Q: What surface of the target does the binder cover?

A: The target is a carrier domain-containing protein from Rothia, possibly just one domain of it. The binder, an antibody Fv, is modelled against a patch of helices and adjoining loops. All structures and binding effects here are predictions, not experimental findings.

Q: Here are the starting sequences.

Target: MSAFETLRPIMEKYIVEPDSLQIAFDEPTTDLFSLGMDSMGAFALLDDLAAEGAVVEFTELVENPTVEFIASRLG

Binder: VH: QVQLQQSGPELVRPGASVKISCKASGYTFTLHFMNWVKQRPGQGLEWIGWIYPGSGSTKYNEKFKGKATLTVDKSSSTAFMQLSSLTSEDSAVYFCATETYEGFGYWGQGTTVTVSS VL: DIVMTQAAFSNPVTLGTSASISCRSSKSLPEYRGGSLLYWYLQRPGQSPQLLIYRTSDRFSGVPDRFSGSGSGTDFALRISRVEAEDVGVYYCGQESEAPYTFGTGTKLELK

The predicted pose of the binder on its target:
């Protein structure tokens, strides 16, 4: 399963608006906070990524809040 | 130790604006969301919104859009909230609070705004 | 918006006995690794709120173990065993699972 296929159902919890979710994957360098991801969503996302075997520190996520970055860590 | 020091009480007239400050210390200011909360006398807590100081991105409770404007000054590690077009409904104590994975763990001491005619 | 409902007053309690404070959400709060994003705060008179419990049941740093949280779905509770005078104040539940973040109206702990 590709990193995007793994990540899309995860990101649906954190970017509720369908158009914004589509932008997150169509333009994967887009800042996820500008697309509606909330502060608690960012913390909860780290737990979901750990469950998929990706260890991402919070500081790394907030410095690179993009699908491109997260997908690169799912490898 | 994390500390949030808010500016002092404000007595203002209806229709004016006020700007409240919240100076942070003891953590990396640009990497943590700053939240603002309103408490009217004898009433509960209302979430106003957050600002992410690293990018300046904001999110507002719809109830407070057009009323509150959140900004930061990264060089002084200070968050600001401006309240505009003040009415008696804006008389309250306003708190800033930092957010960690544990929730709103650190709160400022509160700033009392009194709007009197 | 998720409405958080609390009674305005607890049943009065005697020092050294237990108190229980209930919180109900208008919508089920999903769980995130060990609990819903449901929080408890205490506000003593003239003070800022202080965090007691996060993620339904986890105690914040420095909070005594006589405070415990429980619940799931729409029903949550804070239990205070061996109530002390310093526990007097207003207890708020809050949810941070979706914006706008919302709080209950607060429950005042009363001593007999």
């Amino acid at each position: 399963m590709s990193a995007f296929e793994t990540l899309r159902p995860i990101m649906e919890k954190y970017i509720v608006e369908p158009d914004s979710l589509q932008i997150a994957f169509d333009e994967p360098t887009t800042d996820l906070f500008s697309l509606g991801m909330d502060s608690m969503g960012a913390f909860a996302l780290l737990d979901d990524l750990a469950a998929e075997g990706a260890v991402v520190e919070f500081t790394e996520l907030v410095e690179n809040p993009t699908v491109e970055f997260i997908a690169s860590r799912l490898g | 130790q994390v500390q949030l020091q808010q500016s002092g009480p404000e007595l203002v007239r209806p229709g004016a604006s006020v700007k409240i400050s919240c100076k942070a210390s003891g953590y990396t200011f640009t990497l943590h969301f700053m939240n603002w909360v309103k408490q009217r006398p004898g009433q509960g807590l209302e979430w106003i919104g957050w600002i992410y100081p690293g990018s300046g991105s904001t999110k507002y409770n719809e109830k407070f859009k057009g009323k509150a404007t959140l900004t930061v000054d990264k060089s002084s590690s200070t968050a600001f909230m401006q309240l505009s077009s003040l009415t008696s409904e804006d008389s309250a104590v306003y708190f800033c609070a930092t957010e960690t994975y544990e929730g709103f763990g650190y709160w400022g001491q509160g700033t009392t705004v009194t709007v009197s005619s | 918006d998720i409405v958080m409902t609390q009674a305005a007053f607890s049943n009065p309690v005697t020092l050294g006995t237990s108190a229980s404070i209930s919180c109900r959400s208008s919508k089920s709060l999903p769980e995130y690794r060990g609990g819903s994003l449901l929080y408890w705060y205490l506000q003593r008179p003239g003070q800022s709120p202080q965090l007691l419990i996060y993620r339904t049941s986890d105690r914040f740093s420095g909070v005594p173990d006589r405070f415990s949280g429980s619940g799931s779905g729409t029903d949550f509770a804070l239990r205070i065993s061996r109530v002390e005078a310093e526990d007097v104040g207003v207890y708020y539940c809050g949810q941070e699972s979706e914006a706008p973040y919302t709080f209950g109206t607060g429950t005042k702990l009363e001593l007999k």

How are residues named, and where does the binder sit at first?

A: H: and L: mark the binder's heavy and light chains, each numbered sequentially, and unprefixed residues are the target's. The starting design, the first parent, has no reliable pose, so its contacts are unknown.

Q: Tell me if H:Y52S/L:Y32N/L:E96D, in CDR-H2, CDR-L1 and CDR-L3, compromises binding.

A: Yes, predicted binding is compromised. The variant trades two aromatic rings for small polar groups and shortens an acid, but it has no reliable pose either, so contacts offer no explanation.

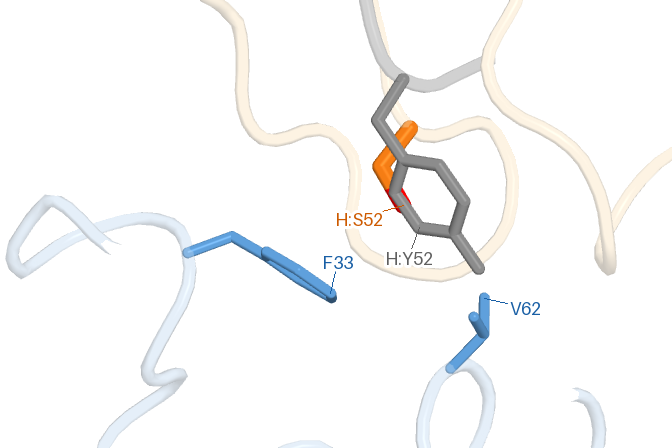
H:Y52S beside target F33 and V62, with the old side chain gray, the new one orange and target residues blue. These views use one predicted model apiece and draw its polar contacts as dashes; the discussion ignores those that don't recur across predictions.

Q: Would the binder bind better or worse after H:F33L/H:Y101L/L:Y101V, in CDR-H1, CDR-H3 and CDR-L3?

A: Worse, the predictions say. Three rings become smaller aliphatic groups, and the placement stays uncertain.

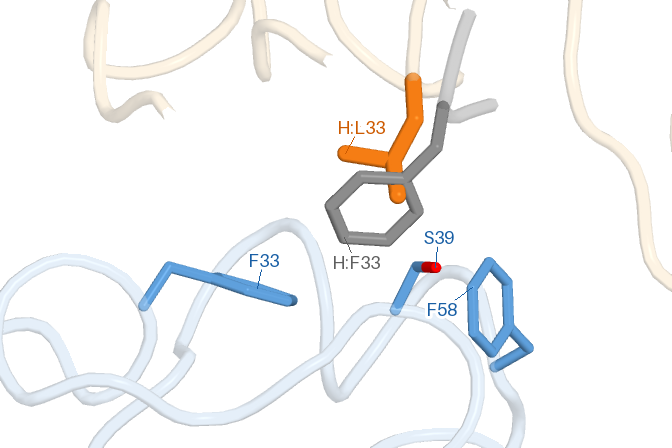
H:F33L with target F33, S39 and F58.

Q: What's the binding verdict on H:F33M/H:E99Q/L:R33K/L:Y101T, which includes neutralizing a CDR-H3 acid and exchanging a CDR-L1 base?

A: Unfavorable: weaker predicted binding. Again no dependable pose shows why, and the starting design remains the parent.

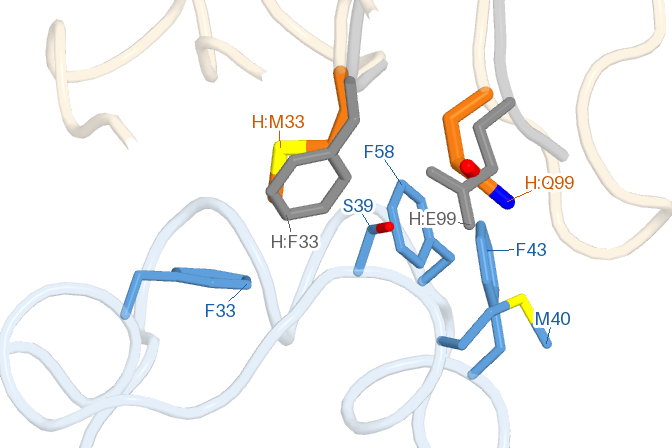
H:F33M/H:E99Q with target F33, S39, M40, F43 and F58.

Q: Tell me whether H:F33W/H:Y52F/H:S55K/H:Y101E, spanning all three heavy-chain CDRs, gains or loses affinity.

A: It gains a great deal of predicted affinity, takes a defined pose and becomes the parent. H:W33 packs against F33, D38, S39 and F58, and H:F52 against F33 and V62. H:K55 hydrogen-bonds to the E63 backbone and rests on E63 and P65, while H:E101 lies against F43. The rings plausibly cover exposed hydrophobic surface, and lysine suits an acidic neighborhood, but no single substitution can be credited.

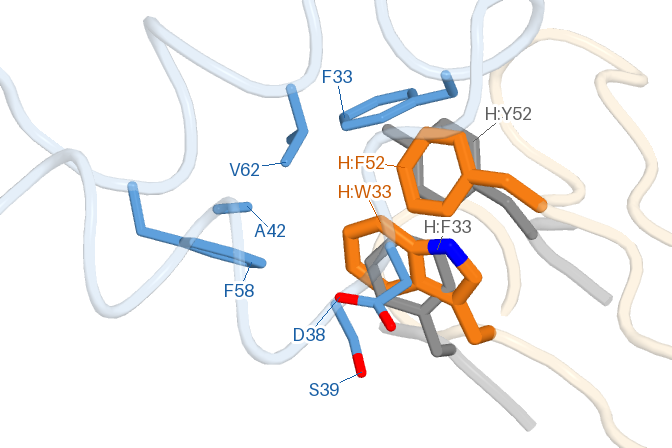
H:F33W/H:Y52F with target F33, D38, S39, A42, F58 and V62.

Q: H:F52 touches F33 and V62, H:K55 meets E63 and P65, and L:R33 forms a salt bridge with D47. True or false: H:F52D/H:K55L/L:R33F binds less tightly than the parent.

A: True, it is predicted to bind far less tightly, and the pose becomes uncertain. Putting an acid against hydrophobic residues and removing two positive charges near an acidic surface could both contribute.

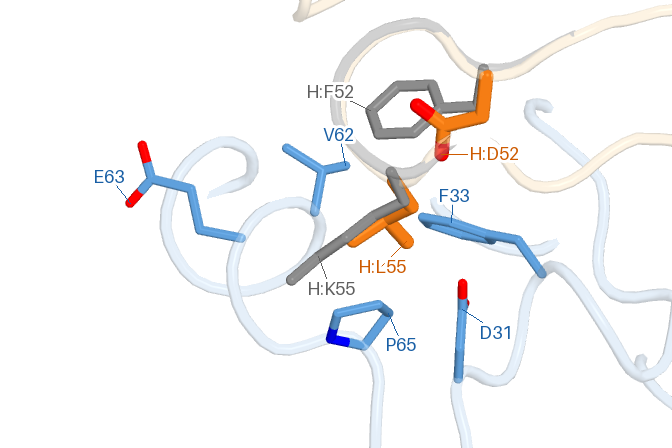
H:K55L/H:F52D laid onto the parent's pose, with target D31, F33, V62, E63 and P65.

Q: H:F52Y/H:E101N/L:R33Y alters the ring on F33 and V62, the contact with F43 and the partner of D47. Does it compromise binding?

A: Yes, severely in the prediction, and no clear pose survives. Tyrosine cannot replace arginine's charge, and the added hydroxyl at H:52 may fit poorly, though the effects are inseparable.

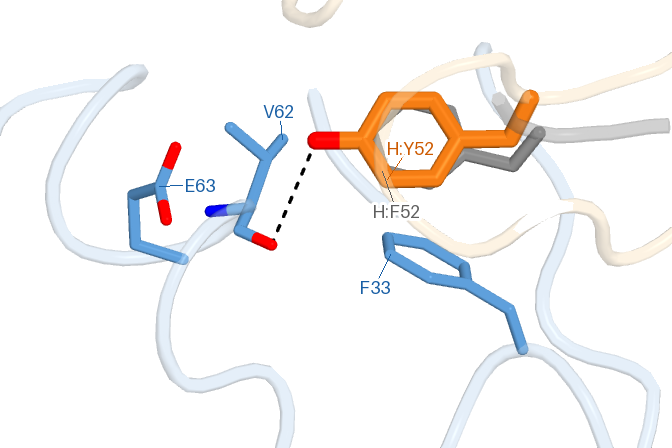
H:F52Y with target F33, V62 and E63.

Q: H:W33 touches F33, D38, S39 and F58, and L:Y101 hydrogen-bonds to D38. Is binding better or worse after H:W33F/L:Y101F?

A: Much worse, as modelled. H:F33 keeps only F33 and S39, and L:F101 just grazes S39. L:E96 picks up M40, but H:S57 loses its hydrogen bond to D31. A smaller ring and a missing hydroxyl leave D38 without either partner, a likely cost.

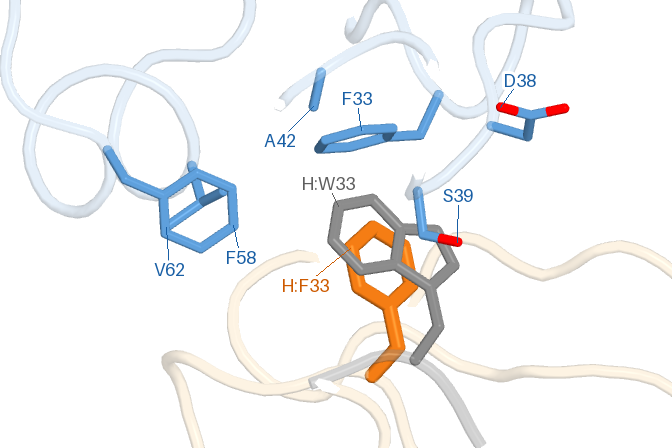
H:W33F with target F33, D38, S39, A42, F58 and V62.

Q: What's the verdict on H:F52Y/L:R33G, again at the residues meeting F33, V62 and D47?

A: Strongly unfavorable: far weaker predicted binding, with no settled pose. Every variant of this parent that changes L:R33 also changes H:F52, so the salt bridge, the plain phenyl ring or both may matter.

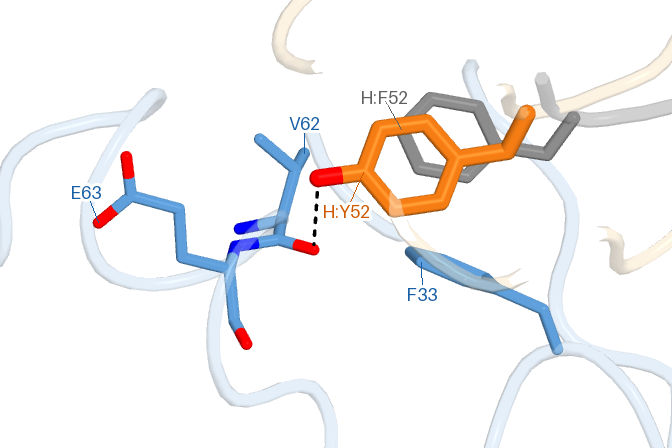
H:F52Y with target F33, V62 and E63.

Q: L:Y32 packs against F43 and A44, H:W33 spans F33, D38, S39 and F58, and H:K55 holds the E63 backbone. Does H:W33F/H:K55G/L:Y32S gain or lose affinity?

A: It loses much of its predicted affinity. H:F33 retains F33, S39 and F58, but H:G55 and L:S32 make no lasting contact, and the bond from L:Y101 to D38 disappears. New packing by H:L31 on E63, H:K59 on D38 and L:R33 on D47 apparently cannot make up for three smaller side chains.

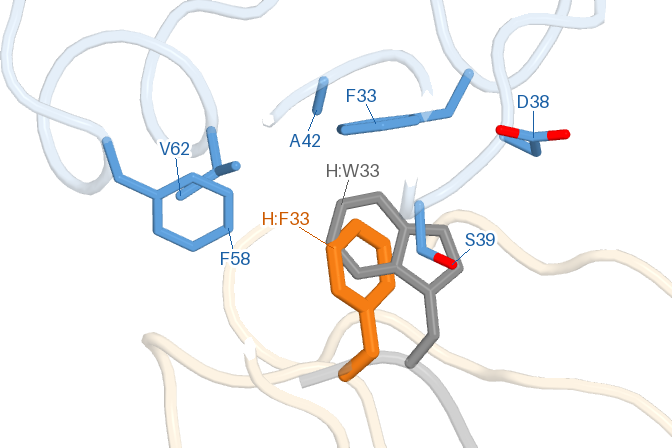
H:W33F with target F33, D38, S39, A42, F58 and V62.

Q: H:E101 lies on F43, and L:Y101 bonds to D38. True or false: H:E101G/L:Y101A binds less tightly than the parent.

A: True, by a wide computed margin, and the pose is no longer dependable. Neither replacement is likely to reach the old partner, and glycine may also loosen CDR-H3.

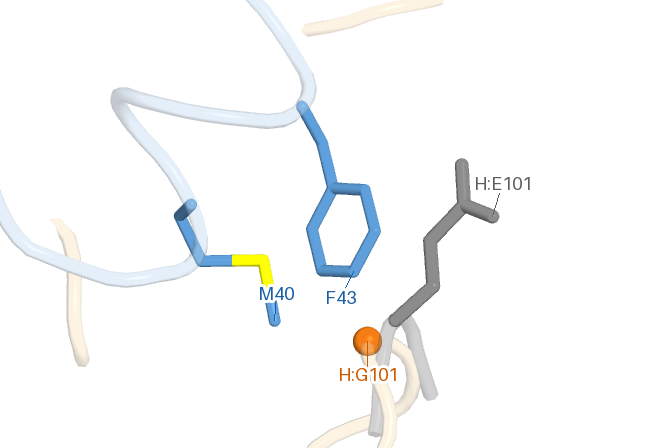
H:E101G laid onto the parent's pose, with target M40 and F43.

Q: H:W50 rests on D38, H:F52 on F33 and V62, and L:Y32 on F43 and A44. H:S57 touches F33 and hydrogen-bonds to D31 and S34. Tell me if H:W50D/H:F52I/H:S57P/L:Y32L compromises binding.

A: Yes, predicted binding falls sharply and the pose shifts. H:D50 has no stable contact, H:I52 only brushes V62, H:P57 only brushes F33, and L:L32 keeps just A44. Some packing appears elsewhere, including H:H32 on F58, but the D47 salt bridge goes. Losing three rings and a hydroxyl probably undoes the fit.

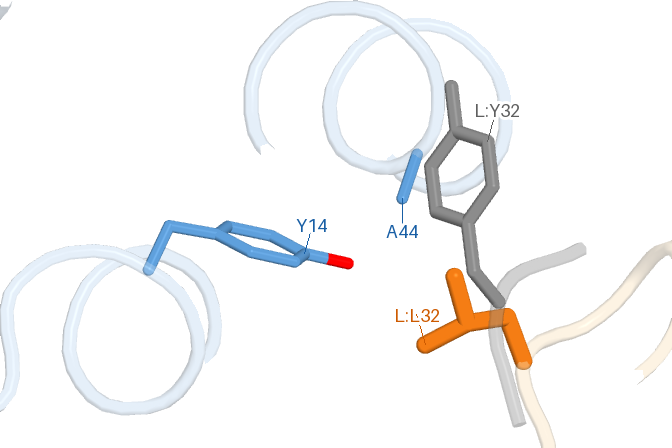
L:Y32L with target Y14 and A44, the parent laid onto the new pose.

Q: H:H32 and L:G35 have no consistent target contact, while L:L37 touches M40. Would binding be better or worse after H:H32Y/L:G35L/L:L37I?

A: Far better, by prediction, so this becomes the parent. H:Y32 packs against F58, L:I37 stays on M40, and L:L35 remains off the target. H:S57 gains packing on S34, although H:W33 loses F58 and H:E99 loses a hydrogen bond to S39. The new aromatic pairing may help, as may altered CDR-L1 shape, but neither is isolated.

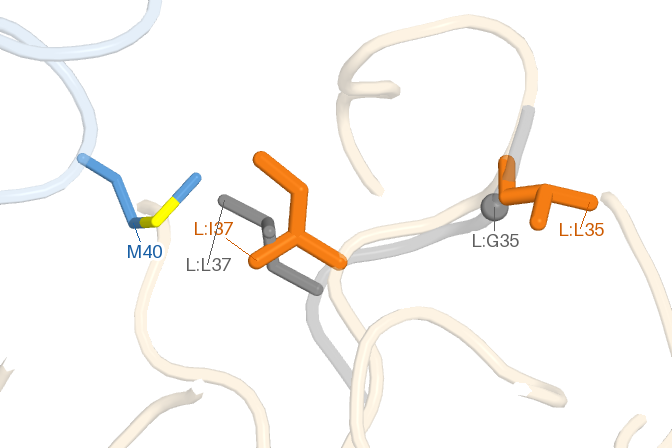
L:L37I/L:G35L with target M40.

Q: H:L31 only skims F58, T59 and V62, and L:P30 makes no regular contact. What's the verdict on H:L31I/L:P30K?

A: Favorable: stronger predicted binding, and it is carried forward as the parent. H:I31 packs on V62, and L:K30 grazes K13. H:W33 gains A42 and F58 while leaving V62, H:E99 regains its bond to S39, and H:K55 stops packing on E63. Isoleucine's branching may seat it better against valine, whereas the faint contact between lysines explains little.

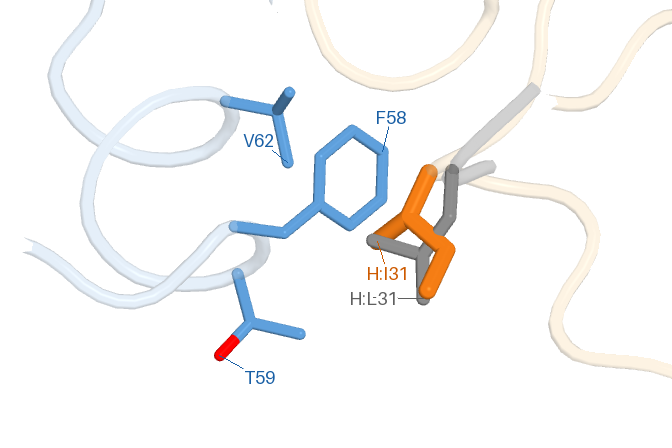
H:L31I with target F58, T59 and V62.

Q: With H:E101 still on F43 and L:Y101 bonded to D38, does H:E101S/L:Y101G gain or lose affinity?

A: It loses predicted affinity. H:S101 still touches F43, but L:G101 has no sustained contact. The missing D38 hydrogen bond is the likelier cause, though the serine may contribute.

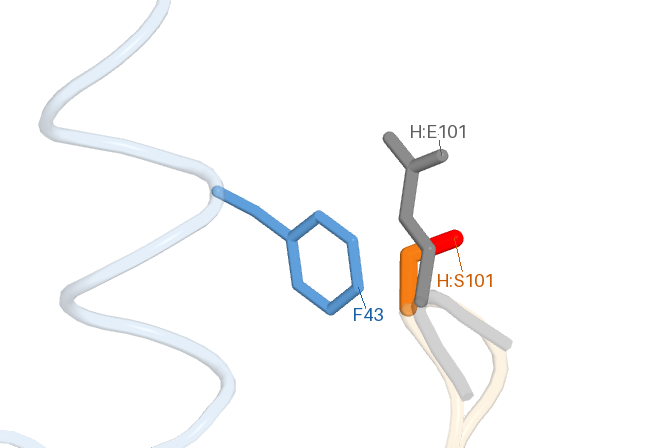
H:E101S with target F43.

Q: H:I31 touches V62, H:S57 bonds to D31 and packs on F33 and S34, H:T58 has no steady partner, and L:Y32 covers M40, F43 and A44. True or false: H:I31T/H:S57M/H:T58R/L:Y32W binds less tightly than the parent.

A: True, far less tightly in the model. L:W32 keeps the tyrosine's contacts and adds a hydrogen bond to D47. However, H:T31 moves to F58, H:M57 touches D31 and F33 without hydrogen bonding, and H:R58 finds no partner. H:W33 exchanges D38 and A42 for F43, and H:W50 loses F33. Disrupted heavy-chain packing may outweigh the added bond.

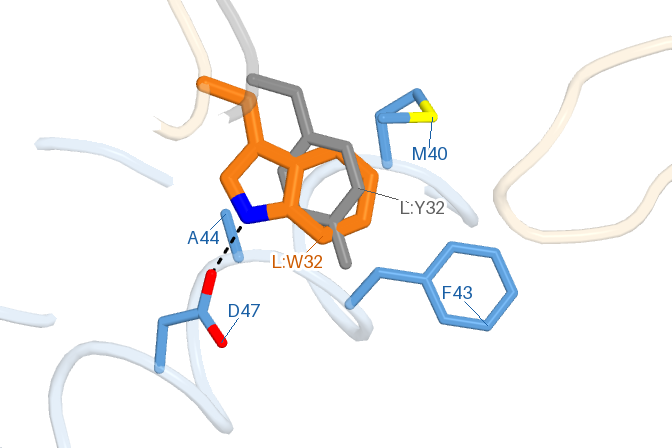
L:Y32W with target M40, F43, A44 and D47.

Q: Which design is best overall?

A: The one combining H:F33W/H:Y52F/H:S55K/H:Y101E, H:H32Y/L:G35L/L:L37I and H:L31I/L:P30K. It is predicted to bind far better than the start, with a confidently modelled interface.

Final design: VH: QVQLQQSGPELVRPGASVKISCKASGYTFTIYWMNWVKQRPGQGLEWIGWIFPGKGSTKYNEKFKGKATLTVDKSSSTAFMQLSSLTSEDSAVYFCATETEEGFGYWGQGTTVTVSS VL: DIVMTQAAFSNPVTLGTSASISCRSSKSLKEYRGLSILYWYLQRPGQSPQLLIYRTSDRFSGVPDRFSGSGSGTDFALRISRVEAEDVGVYYCGQESEAPYTFGTGTKLELK

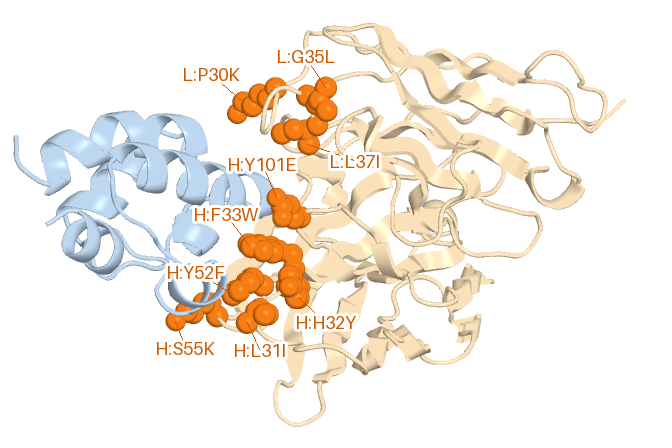
The final complex, with the target pale blue, the binder pale orange and side chains differing from the start as orange spheres.

Q: What does this target want from a binder?

A: The predictions favor aromatic and branched side chains over its hydrophobic surface: H:W33, H:W50 and H:F52 around F33, H:Y32 on F58, H:I31 on V62, L:Y32 across M40, F43 and A44, and L:I37 on M40. H:E101 also rests on F43, though a need for its charge is unclear.

Around these, they favor polar partners: hydroxyls at H:S57 for D31 and L:Y101 for D38, an acid at H:E99 for S39, and bases at H:K55 for the E63 backbone and L:R33 for D47.

They disfavor shrinking the contacting rings, making H:52 more polar, or removing those hydroxyls and positive charges. Since substitutions always come in groups, the evidence supports this combination more firmly than any one residue.